Q: Which surface of the target does this antibody Fv cover? The target is a DUF3597 domain-containing protein from Nocardia.

Target sequence: MTGNQSTSDNVDTSTAETTNADSNGTDDRLVASLREVGLSDRQIDGLARALDADGHVGQNGTFGPKVSGWLFRFRTEEATSVVAAVIALLTNHLGLPTTS

Starting Fv: VH: QVQLQQSDAELVKPGASVKISCKASGYNFTDENMHWVKQKPEQGLEWIGYIDPESGSAKYNEKFKGKATLTADKSSSTAYMQLNSLTSEDSAVYFCKMHGDDYWGQGTTLTVSS VL: DIVMTQSQKFMSTSLGNRVSVTCKASQNVGNFIAWFQQKPGQSPKTLIYSANNRDSGVPDRFTGSGSGTDFTLTINNVQSEDLAEYFCQQAFQRPPTFGGGTKLEIK

The two are predicted to dock like this:
């Protein structure tokens, strides 16, 4: 009796990323989460453009310049808790370290 | 291209009210919030608040609650700031500024003089 | 409110020199600092955001540095068109607040 597991050499490339920027733009899950936090479609579109312009990568363990600029302007309008939630979502999306 | 055109300078007496306008062109007016900033001579800038021209909802620096009222008229693509119960402390240059990209109105000088 | 202090109200320099404008926050603001330039008779213009990112079209002789409470705008190779007032602004918490400004003269 030989039960041979099918050898799987398939890495699920839909979830295995060395950088998030190479495989997708702003995905539906990020967009849904941003709406749930309370961002308007206008705000989400602006953030998506900033993510695209940064190539969906961070820089030096933090956000690239376009996302940083968007966050700076966003922070002038929004409550601290909303900003913190958006930063957490972006940190996760970009695979950035969470640090103090 | 994008332009924010503010109303002319005002000379008013203490206790009066004034309404400063900021007409937007070159973009869809409801796409960006409009901020207002006060600059006194020889002093820094102070953020007054912003208006969301889509909803008509405004947020204020607590210092300006009761002093400033922000409104917007979608049909004319114009934001307004009304300043009430004017005193000499309200004499300043007032700017409108589009959120997002760095577009400012030219400023409106308000002089409150007895 | 977070108080932003620019202790130098006036500075004088010569063409080609390096000048540094300083700004101190009353509490830790991370890197949520912008620098603005206002030339005589003009509206403010963003130079630097997020402490060290140049805005579009800003010459690379303008650099921002610092984090937390102490921030510096450095202007290298000062040009005649740099005659302006320079303001820092925090965007760490609402309301965003500005420094009192530093006027730069070019002799």
């Amino acid at each position: 009796m030989t039960g041979n597991q099918s050898t799987s050499d398939n890495v699920d490339t839909s979830t295995a990323e060395t950088t998030n920027a190479d495989s997708n733009g702003t995905d539906d899950r990020l967009v849904a989460s941003l709406r749930e936090v309370g961002l308007s479609d206008r705000q989400i579109d602006g953030l998506a453009r900033a993510l695209d312009a940064d190539g969906h990568v961070g820089q030096n363990g933090t956000f690239g310049p376009k996302v940083s600029g968007w966050l700076f302007r966003f922070r002038t309008e929004e409550a601290t808790s909303v900003v913190a939630a958006v930063i957490a979502l972006l940190t996760n999306h970009l695979g950035l370290p969470t640090t103090s | 291209q994008v332009q924010l055109q503010q109303s002319d300078a005002e000379l008013v007496k203490p206790g009066a009210s004034v309404k400063i306008s900021c007409k937007a062109s070159g973009y869809n007016f409801t796409d960006e919030n409009m901020h207002w900033v006060k600059q006194k001579p020889e002093q820094g800038l102070e953020w007054i608040g912003y208006i969301d021209p889509e909803s008509g909802s405004a947020k204020y620096n607590e210092k300006f609650k009761g002093k400033a009222t922000l409104t917007a008229d979608k049909s004319s693509s114009t934001a307004y700031m009304q300043l009430n119960s004017l005193t000499s402390e309200d004499s300043a240059v007032y700017f409108c500024k589009m959120h997002g990209d760095d577009y400012w109105g030219q400023g409106t000088t308000l002089t409150v003089s007895s | 409110d977070i108080v932003m202090t620019q202790s130098q109200k006036f500075m004088s320099t010569s063409l080609g020199n390096r000048v540094s404008v300083t700004c101190k926050a009353s509490q830790n603001v991370g890197n949520f600092i912008a620098w603005f330039q206002q030339k005589p008779g003009q509206s403010p213009k963003t130079l630097i955001y997020s402490a060290n990112n140049r805005d579009s079209g800003v010459p690379d002789r303008f650099t921002g540095s610092g984090s937390g409470t102490d921030f510096t705008l450095t202007i290298n190779n000062v040009q005649s068109e740099d005659l302006a007032e320079y303001f820092c602004q925090q965007a760490f918490q609402r309301p965003p607040t500005f420094g009192g400004g530093t006027k730069l003269e070019i002799k």

A: A largely helical patch, with VH meeting charged R42, R73 and E77, and VL lying over F72 and R75. Binder residues carry VH or VL and are numbered sequentially along each chain; unprefixed residues are the target's. The structures are computed, so every effect on binding is a prediction rather than a measurement.

Q: VH D52 forms a salt bridge with R42, and VL P96 grazes T76. Does binding drop with VH D52E plus VL P96Y?

A: Yes, predicted binding drops. No reliable pose emerges to show why.

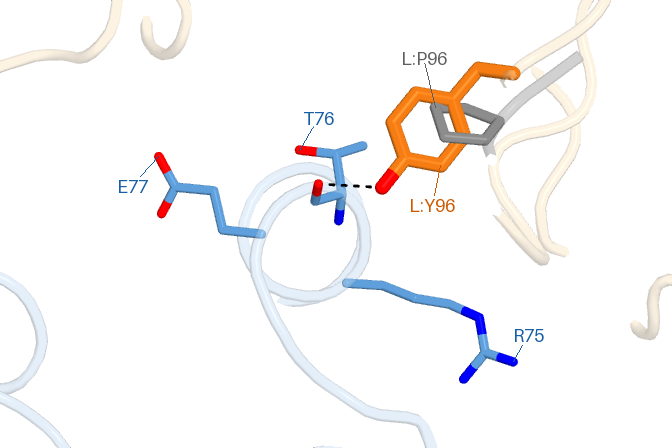
VL P96Y near target R75, T76 and E77, with the old side chain gray, the new one orange and target residues blue. The close-ups each come from a single predicted structure, whose polar contacts are dashed; only those that persist from model to model count as bonds in the text.

Q: VL I33 brushes F72. Which way does VL I33M push binding, together with VL P96W beside T76?

A: Downward, in the prediction. The pose is again uncertain, though both mutants suggest little room for a large ring at VL 96.

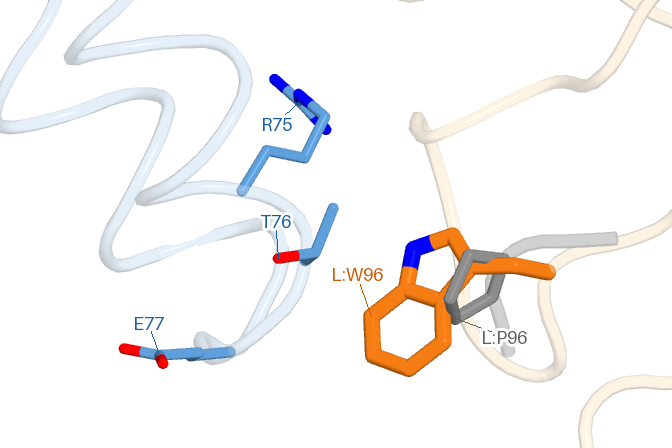
VL P96W near target R75, T76 and E77.

Q: VL F32 and VL F92 rest against R75, which the latter's backbone also hydrogen-bonds. Is VL F32W with VL F92Y an improvement?

A: Yes, a predicted improvement, and it becomes the current lead. The pose shifts, VL W32 reaches L71, F72, R75, V83 and I87, and VL Y92 keeps the backbone bond. Covering more nonpolar surface may help, but neither mutation is tested alone.

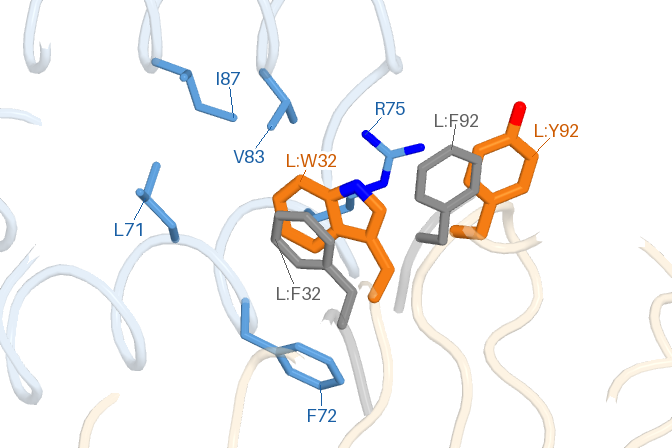
VL F32W and VL F92Y with target L71, F72, R75, V83 and I87.

Q: Should VL W32G with VL Y92F be avoided, given that broad tryptophan contact and the bond to R75?

A: Not necessarily; the pair is predicted to be neutral, so the lead stands. VL G32 only skims F72, VL F92 keeps its bond, and VL A91 loses its own to R75. In the shifted pose VL R94 settles against E77 and E78, perhaps compensating.

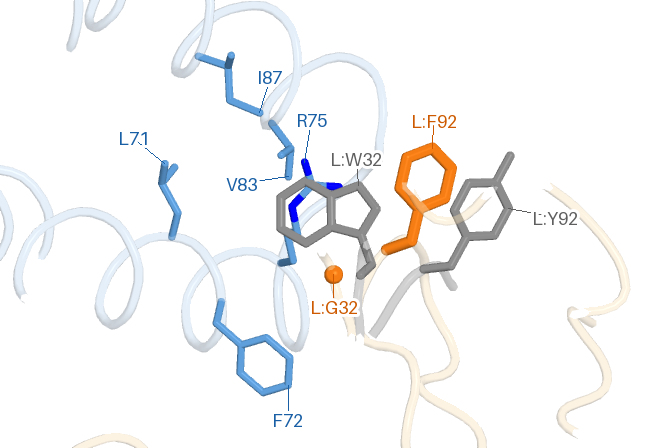
VL W32G and VL Y92F with target L71, F72, R75, V83 and I87.

Q: VH H99 touches R73 and hydrogen-bonds E77. Does binding drop with VH H99N plus VL W32F on the nonpolar patch?

A: No, modelled binding holds steady. The pose moves, with VH N99 still bonding E77 and VL F32 covering F72 and R75. A new bond from VH Y50 to the E77 backbone may offset the smaller ring.

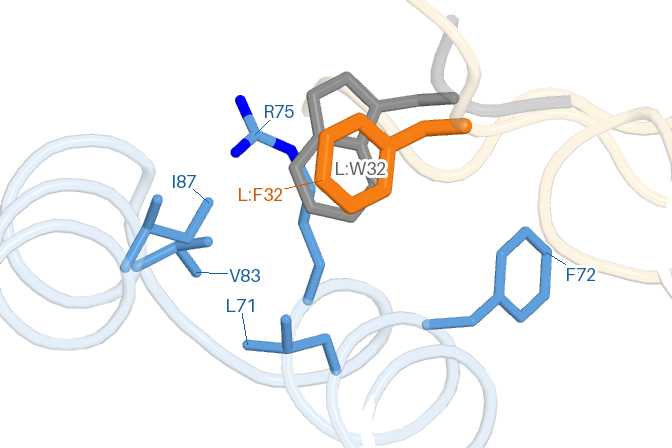
VL W32F with target L71, F72, R75, V83 and I87.

Q: VH D52 pairs with R42, VL S50 grazes S68 and F72, and VL R54 has no stable contact. Where do VH D52W, VL S50H and VL R54S push binding?

A: Downward, as computed, with no dependable pose. Tryptophan cannot form the salt bridge, which is one possible cause.

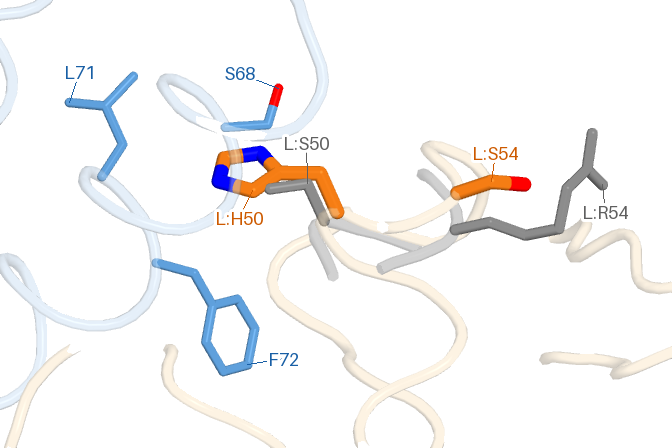
VL S50H and VL R54S with target S68, L71 and F72.

Q: The VH D31 backbone bonds R42, and VH H35 bonds E77. Does VH D31E with VH H35R improve on the current lead?

A: No, they are predicted to be roughly equal. VH R35 gains a salt bridge to E77 and a hydrogen bond to T76, while VH E31 scarcely reaches R42. Gain and loss may cancel.

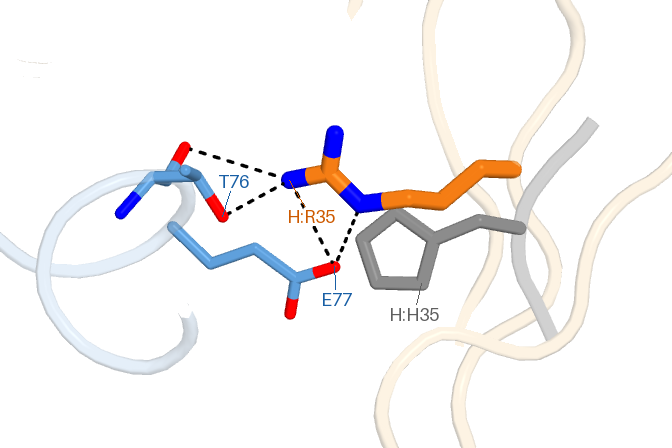
VH H35R with target T76 and E77.

Q: VL S56 brushes K66, and VL R94 bonds the E77 backbone. Should VL S56N with VL R94H be avoided?

A: Not necessarily; the expected effect is neutral. VL N56 lies against K66, and VL H94 touches E77 but bonds the T76 backbone, apparently an even trade.

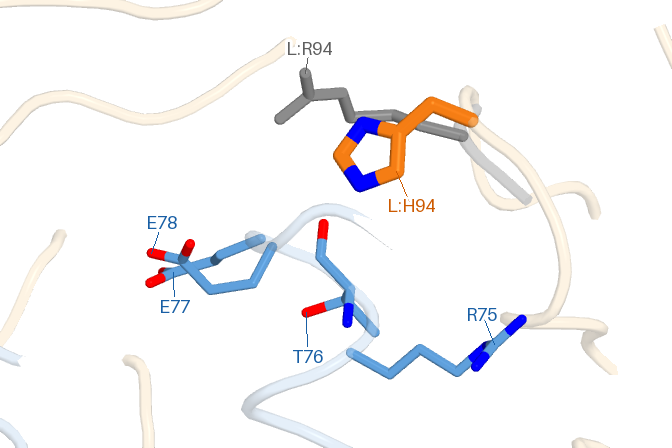
VL R94H with target R75 through E78.

Q: VH H99 contacts R73 and E77, VH D101 grazes R73, and VL R54 holds nothing steadily. Which way do VH H99I, VH D101E and VL R54V push binding?

A: Nowhere; predicted binding stays put. VH I99 meets R73 and T76 but cannot bond E77 through its side chain, and the other two make no lasting contact. As the pose shifts, VH Y50 bonds the E77 backbone, possibly making up the loss.

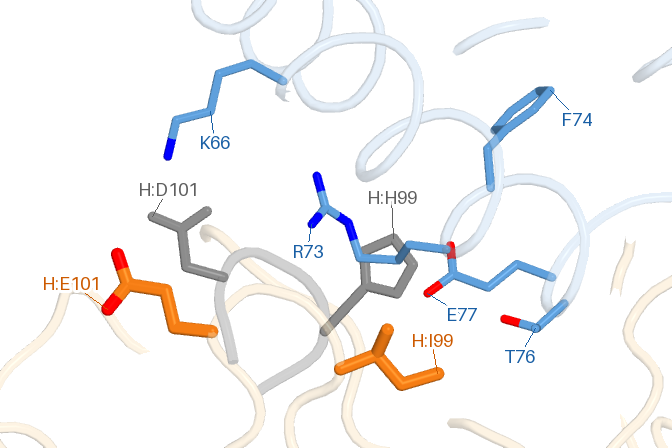
VH H99I and VH D101E with target K66, R73, T76 and E77.

Q: Is VH H99N, at that R73 and E77 contact, an improvement when joined by VL P96T, where proline has no steady partner?

A: Yes, a computed improvement, and both enter the current lead. VH N99 bonds E77 and the R73 backbone, VL T96 brushes T76, and VH Y50 bonds the E77 backbone. A compact amide seems to suit this polar spot, though it is neutral alongside VL W32F and cannot take sole credit.

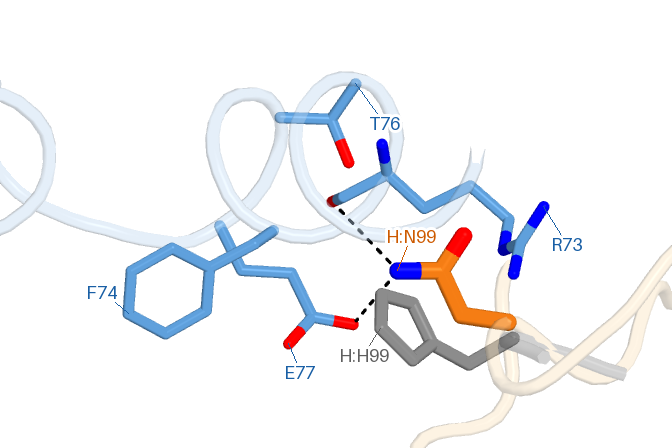
VH H99N with target R73, F74, T76 and E77.

Q: VH N33 bonds R42 and E77, while VL S50 skims S68. Does binding drop with VH N33S and VL S50G?

A: No, it is predicted to hold. VH S33 keeps only the E77 bond, and VL G50 loses touch. A new salt bridge from VH D101 to K66 may compensate.

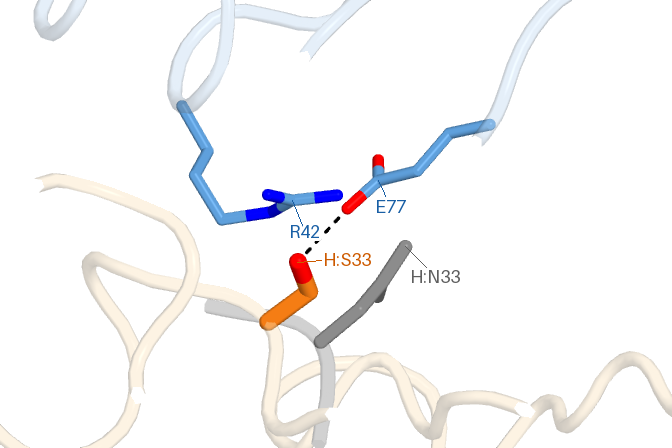
VH N33S with target R42 and E77.

Q: VH Y50 and VL R94 bond the E77 backbone, the latter also that of E78, and VH E54 grazes R42. Should the combination of VH Y50D, VH E54R and VL R94S be avoided?

A: Yes, predicted binding falls sharply. Those backbone bonds vanish, as does the VH H35 bond to E77. Placing aspartate near E77 and arginine near R42 probably adds repulsion between like charges.

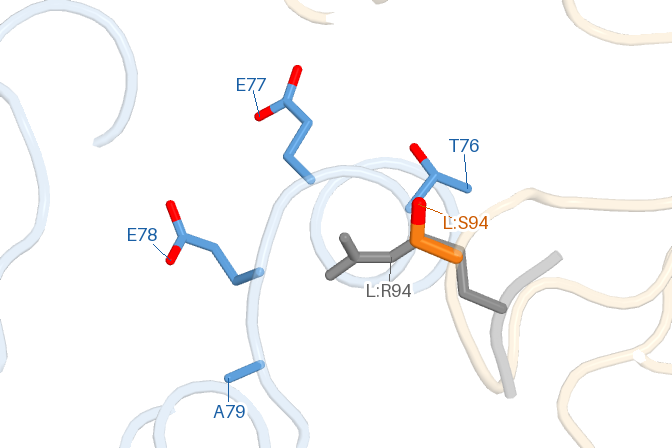
VL R94S with target T76 through A79.

Q: VH N33 links R42 and E77, VL N53 bonds S68 and the F63 backbone, and VL Q89 leans on F72. Does binding drop with VH N33H, VL N53H and VL Q89R?

A: Yes, steeply, in the prediction. Larger side chains may crowd these sites, but without a trustworthy pose that remains a guess.

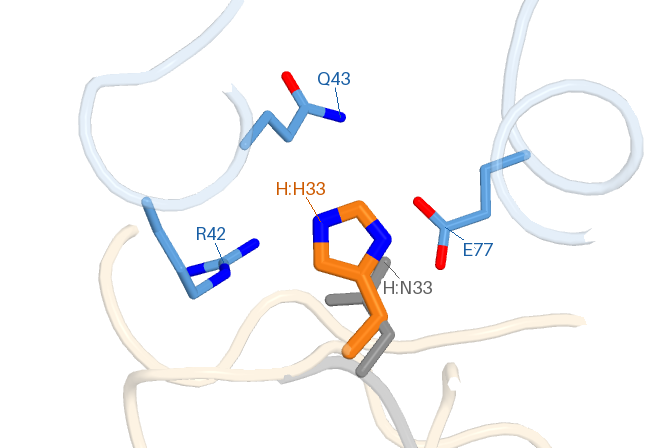
VH N33H with target R42, Q43 and E77.

Q: VH E54, VL S50 and VL S56 lightly touch R42, S68 and K66, respectively. In which direction do VH E54D, VL S50A and VL S56Y push binding?

A: Upward, as modelled, and all three join the current lead. VL Y56 lies against P65 and K66 and hydrogen-bonds the target's D54. Its longer reach plausibly contributes, since VH D54 has no stable contact and VL A50 only grazes S68, but the effects are not separated.

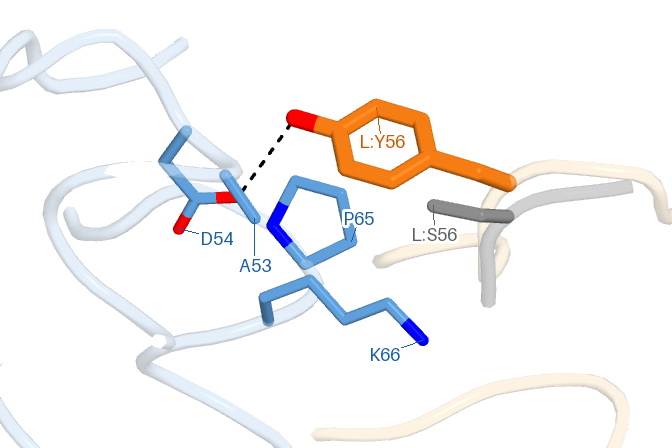
VL S56Y with target A53, D54, P65 and K66.

Q: VL A50 brushes S68, and VL N53 engages F63, P65 and S68. Is VL A50S with VL N53Y an improvement?

A: No, a predicted step backward. VL S50 still brushes S68, but VL Y53 rests only on T62. Losing the asparagine's hydrogen bonds in this pose may be the cost.

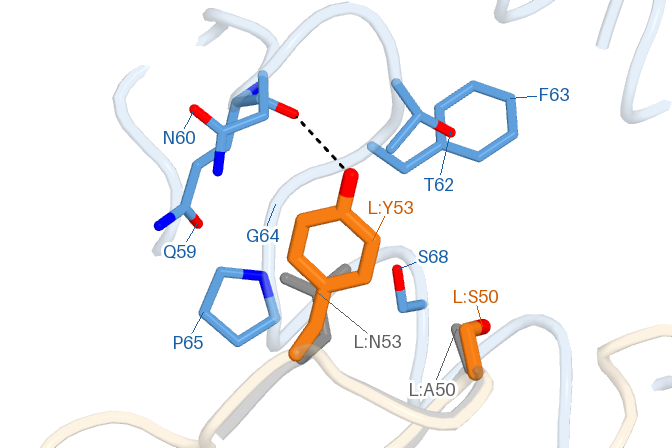
VL N53Y and VL A50S with target T62, F63, P65 and S68.

Q: Neither VH D54 nor VH S55 steadily touches the target. Should VH D54E with VH S55D be avoided?

A: Not necessarily; it is computed to be neutral. VH E54 grazes R42, VH D55 stays free, and VH D52 regains its salt bridge to R42. Extra negative charge at this edge seems to add little.

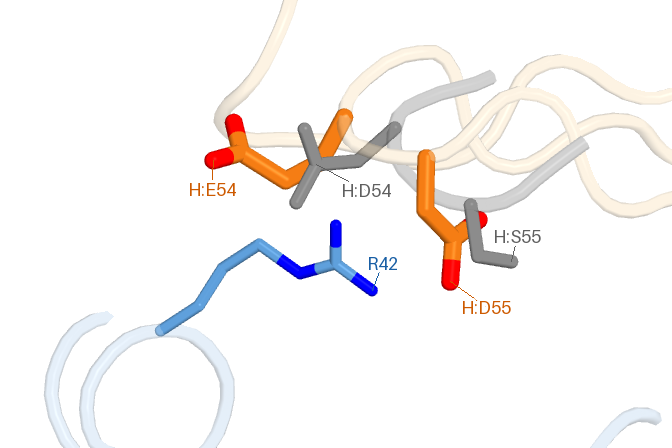
VH D54E and VH S55D with target R42.

Q: VH E32 skims R42 and R49. Does binding drop with VH E32Y plus VL N53Y, replacing the asparagine on F63, P65 and S68?

A: No, predicted binding climbs, making this the current lead. The pose shifts, and VL Y53 now spreads over Q59, G64, P65 and S68 while bonding the F63 backbone. VH Y32 only skims R42, but VH N33 and VH D52 re-engage it, while some backbone bonds to R73 go. The tyrosine's fit at VL 53 apparently depends on the accompanying mutation.

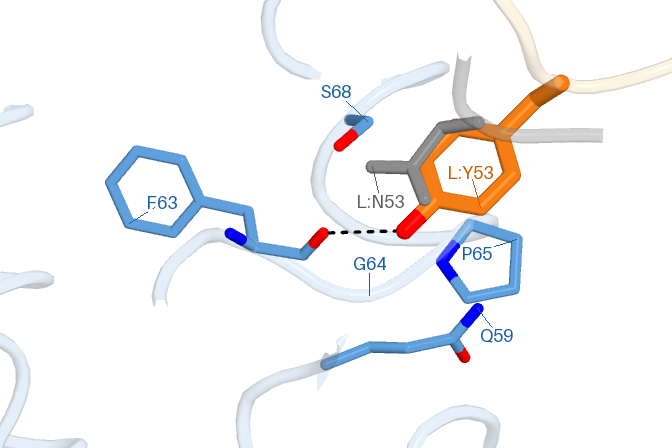
VL N53Y with target Q59, F63, G64, P65 and S68.

Q: VH G100 grazes R73, and VL Q89 sits against F72. Which way do VH G100Y and VL Q89N push binding?

A: Far downward, by prediction. VH Y100 bonds R73 through its backbone, but the shorter VL N89 hardly reaches F72. VH N33 also loses its R42 bond and VL R94 its packing against T76 and E78, suggesting a wider disturbance.

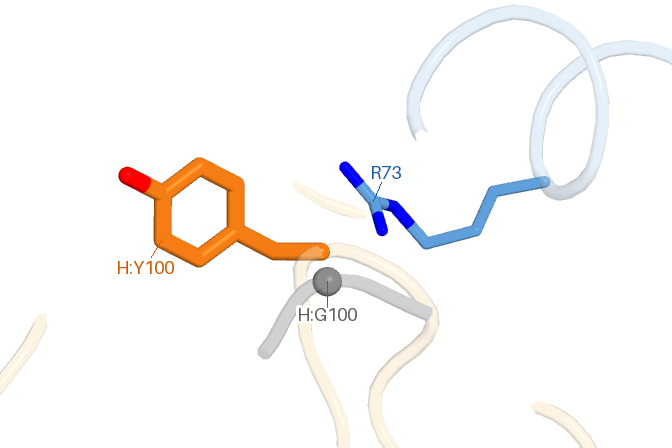
VH G100Y with target R73.

Q: Which design is best overall?

A: The current lead, predicted to bind far better than the start. It carries E32Y, E54D and H99N in VH, and F32W, S50A, N53Y, S56Y, F92Y and P96T in VL.

Final Fv: VH: QVQLQQSDAELVKPGASVKISCKASGYNFTDYNMHWVKQKPEQGLEWIGYIDPDSGSAKYNEKFKGKATLTADKSSSTAYMQLNSLTSEDSAVYFCKMNGDDYWGQGTTLTVSS VL: DIVMTQSQKFMSTSLGNRVSVTCKASQNVGNWIAWFQQKPGQSPKTLIYAANYRDYGVPDRFTGSGSGTDFTLTINNVQSEDLAEYFCQQAYQRPTTFGGGTKLEIK

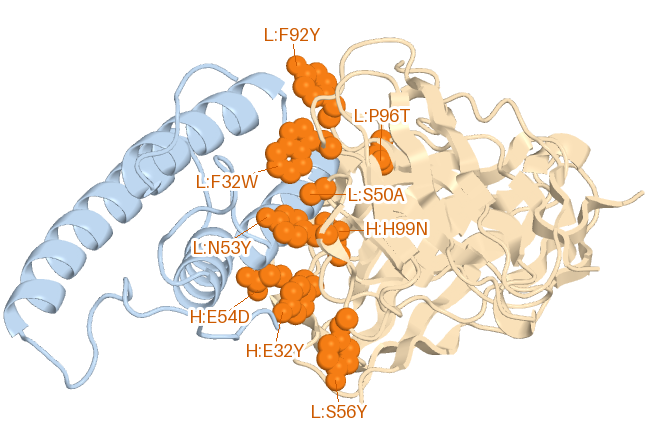
The final complex, with the target pale blue, the binder pale orange and side chains that differ from the start as orange spheres.

Q: What does this target want from a binder?

A: The predictions favor hydrogen-bond donors around E77, at VH 33, 35, 50 and 99 and VL 94, with an aspartate at VH 52 facing R42. They favor keeping F72 covered by VL A34, VL Q89 and VL A91. Aromatic rings suit VL 32, although that one is dispensable in a shifted pose, and tyrosines suit the region around P65 at VL 49, 56 and, depending on context, 53.

They disfavor mutants that put large rings at VL 96, replace VH D52 or VL Q89, or strip the bonds to E77 while bringing like charges together. Each warning comes from combined mutations, so no single change carries the blame.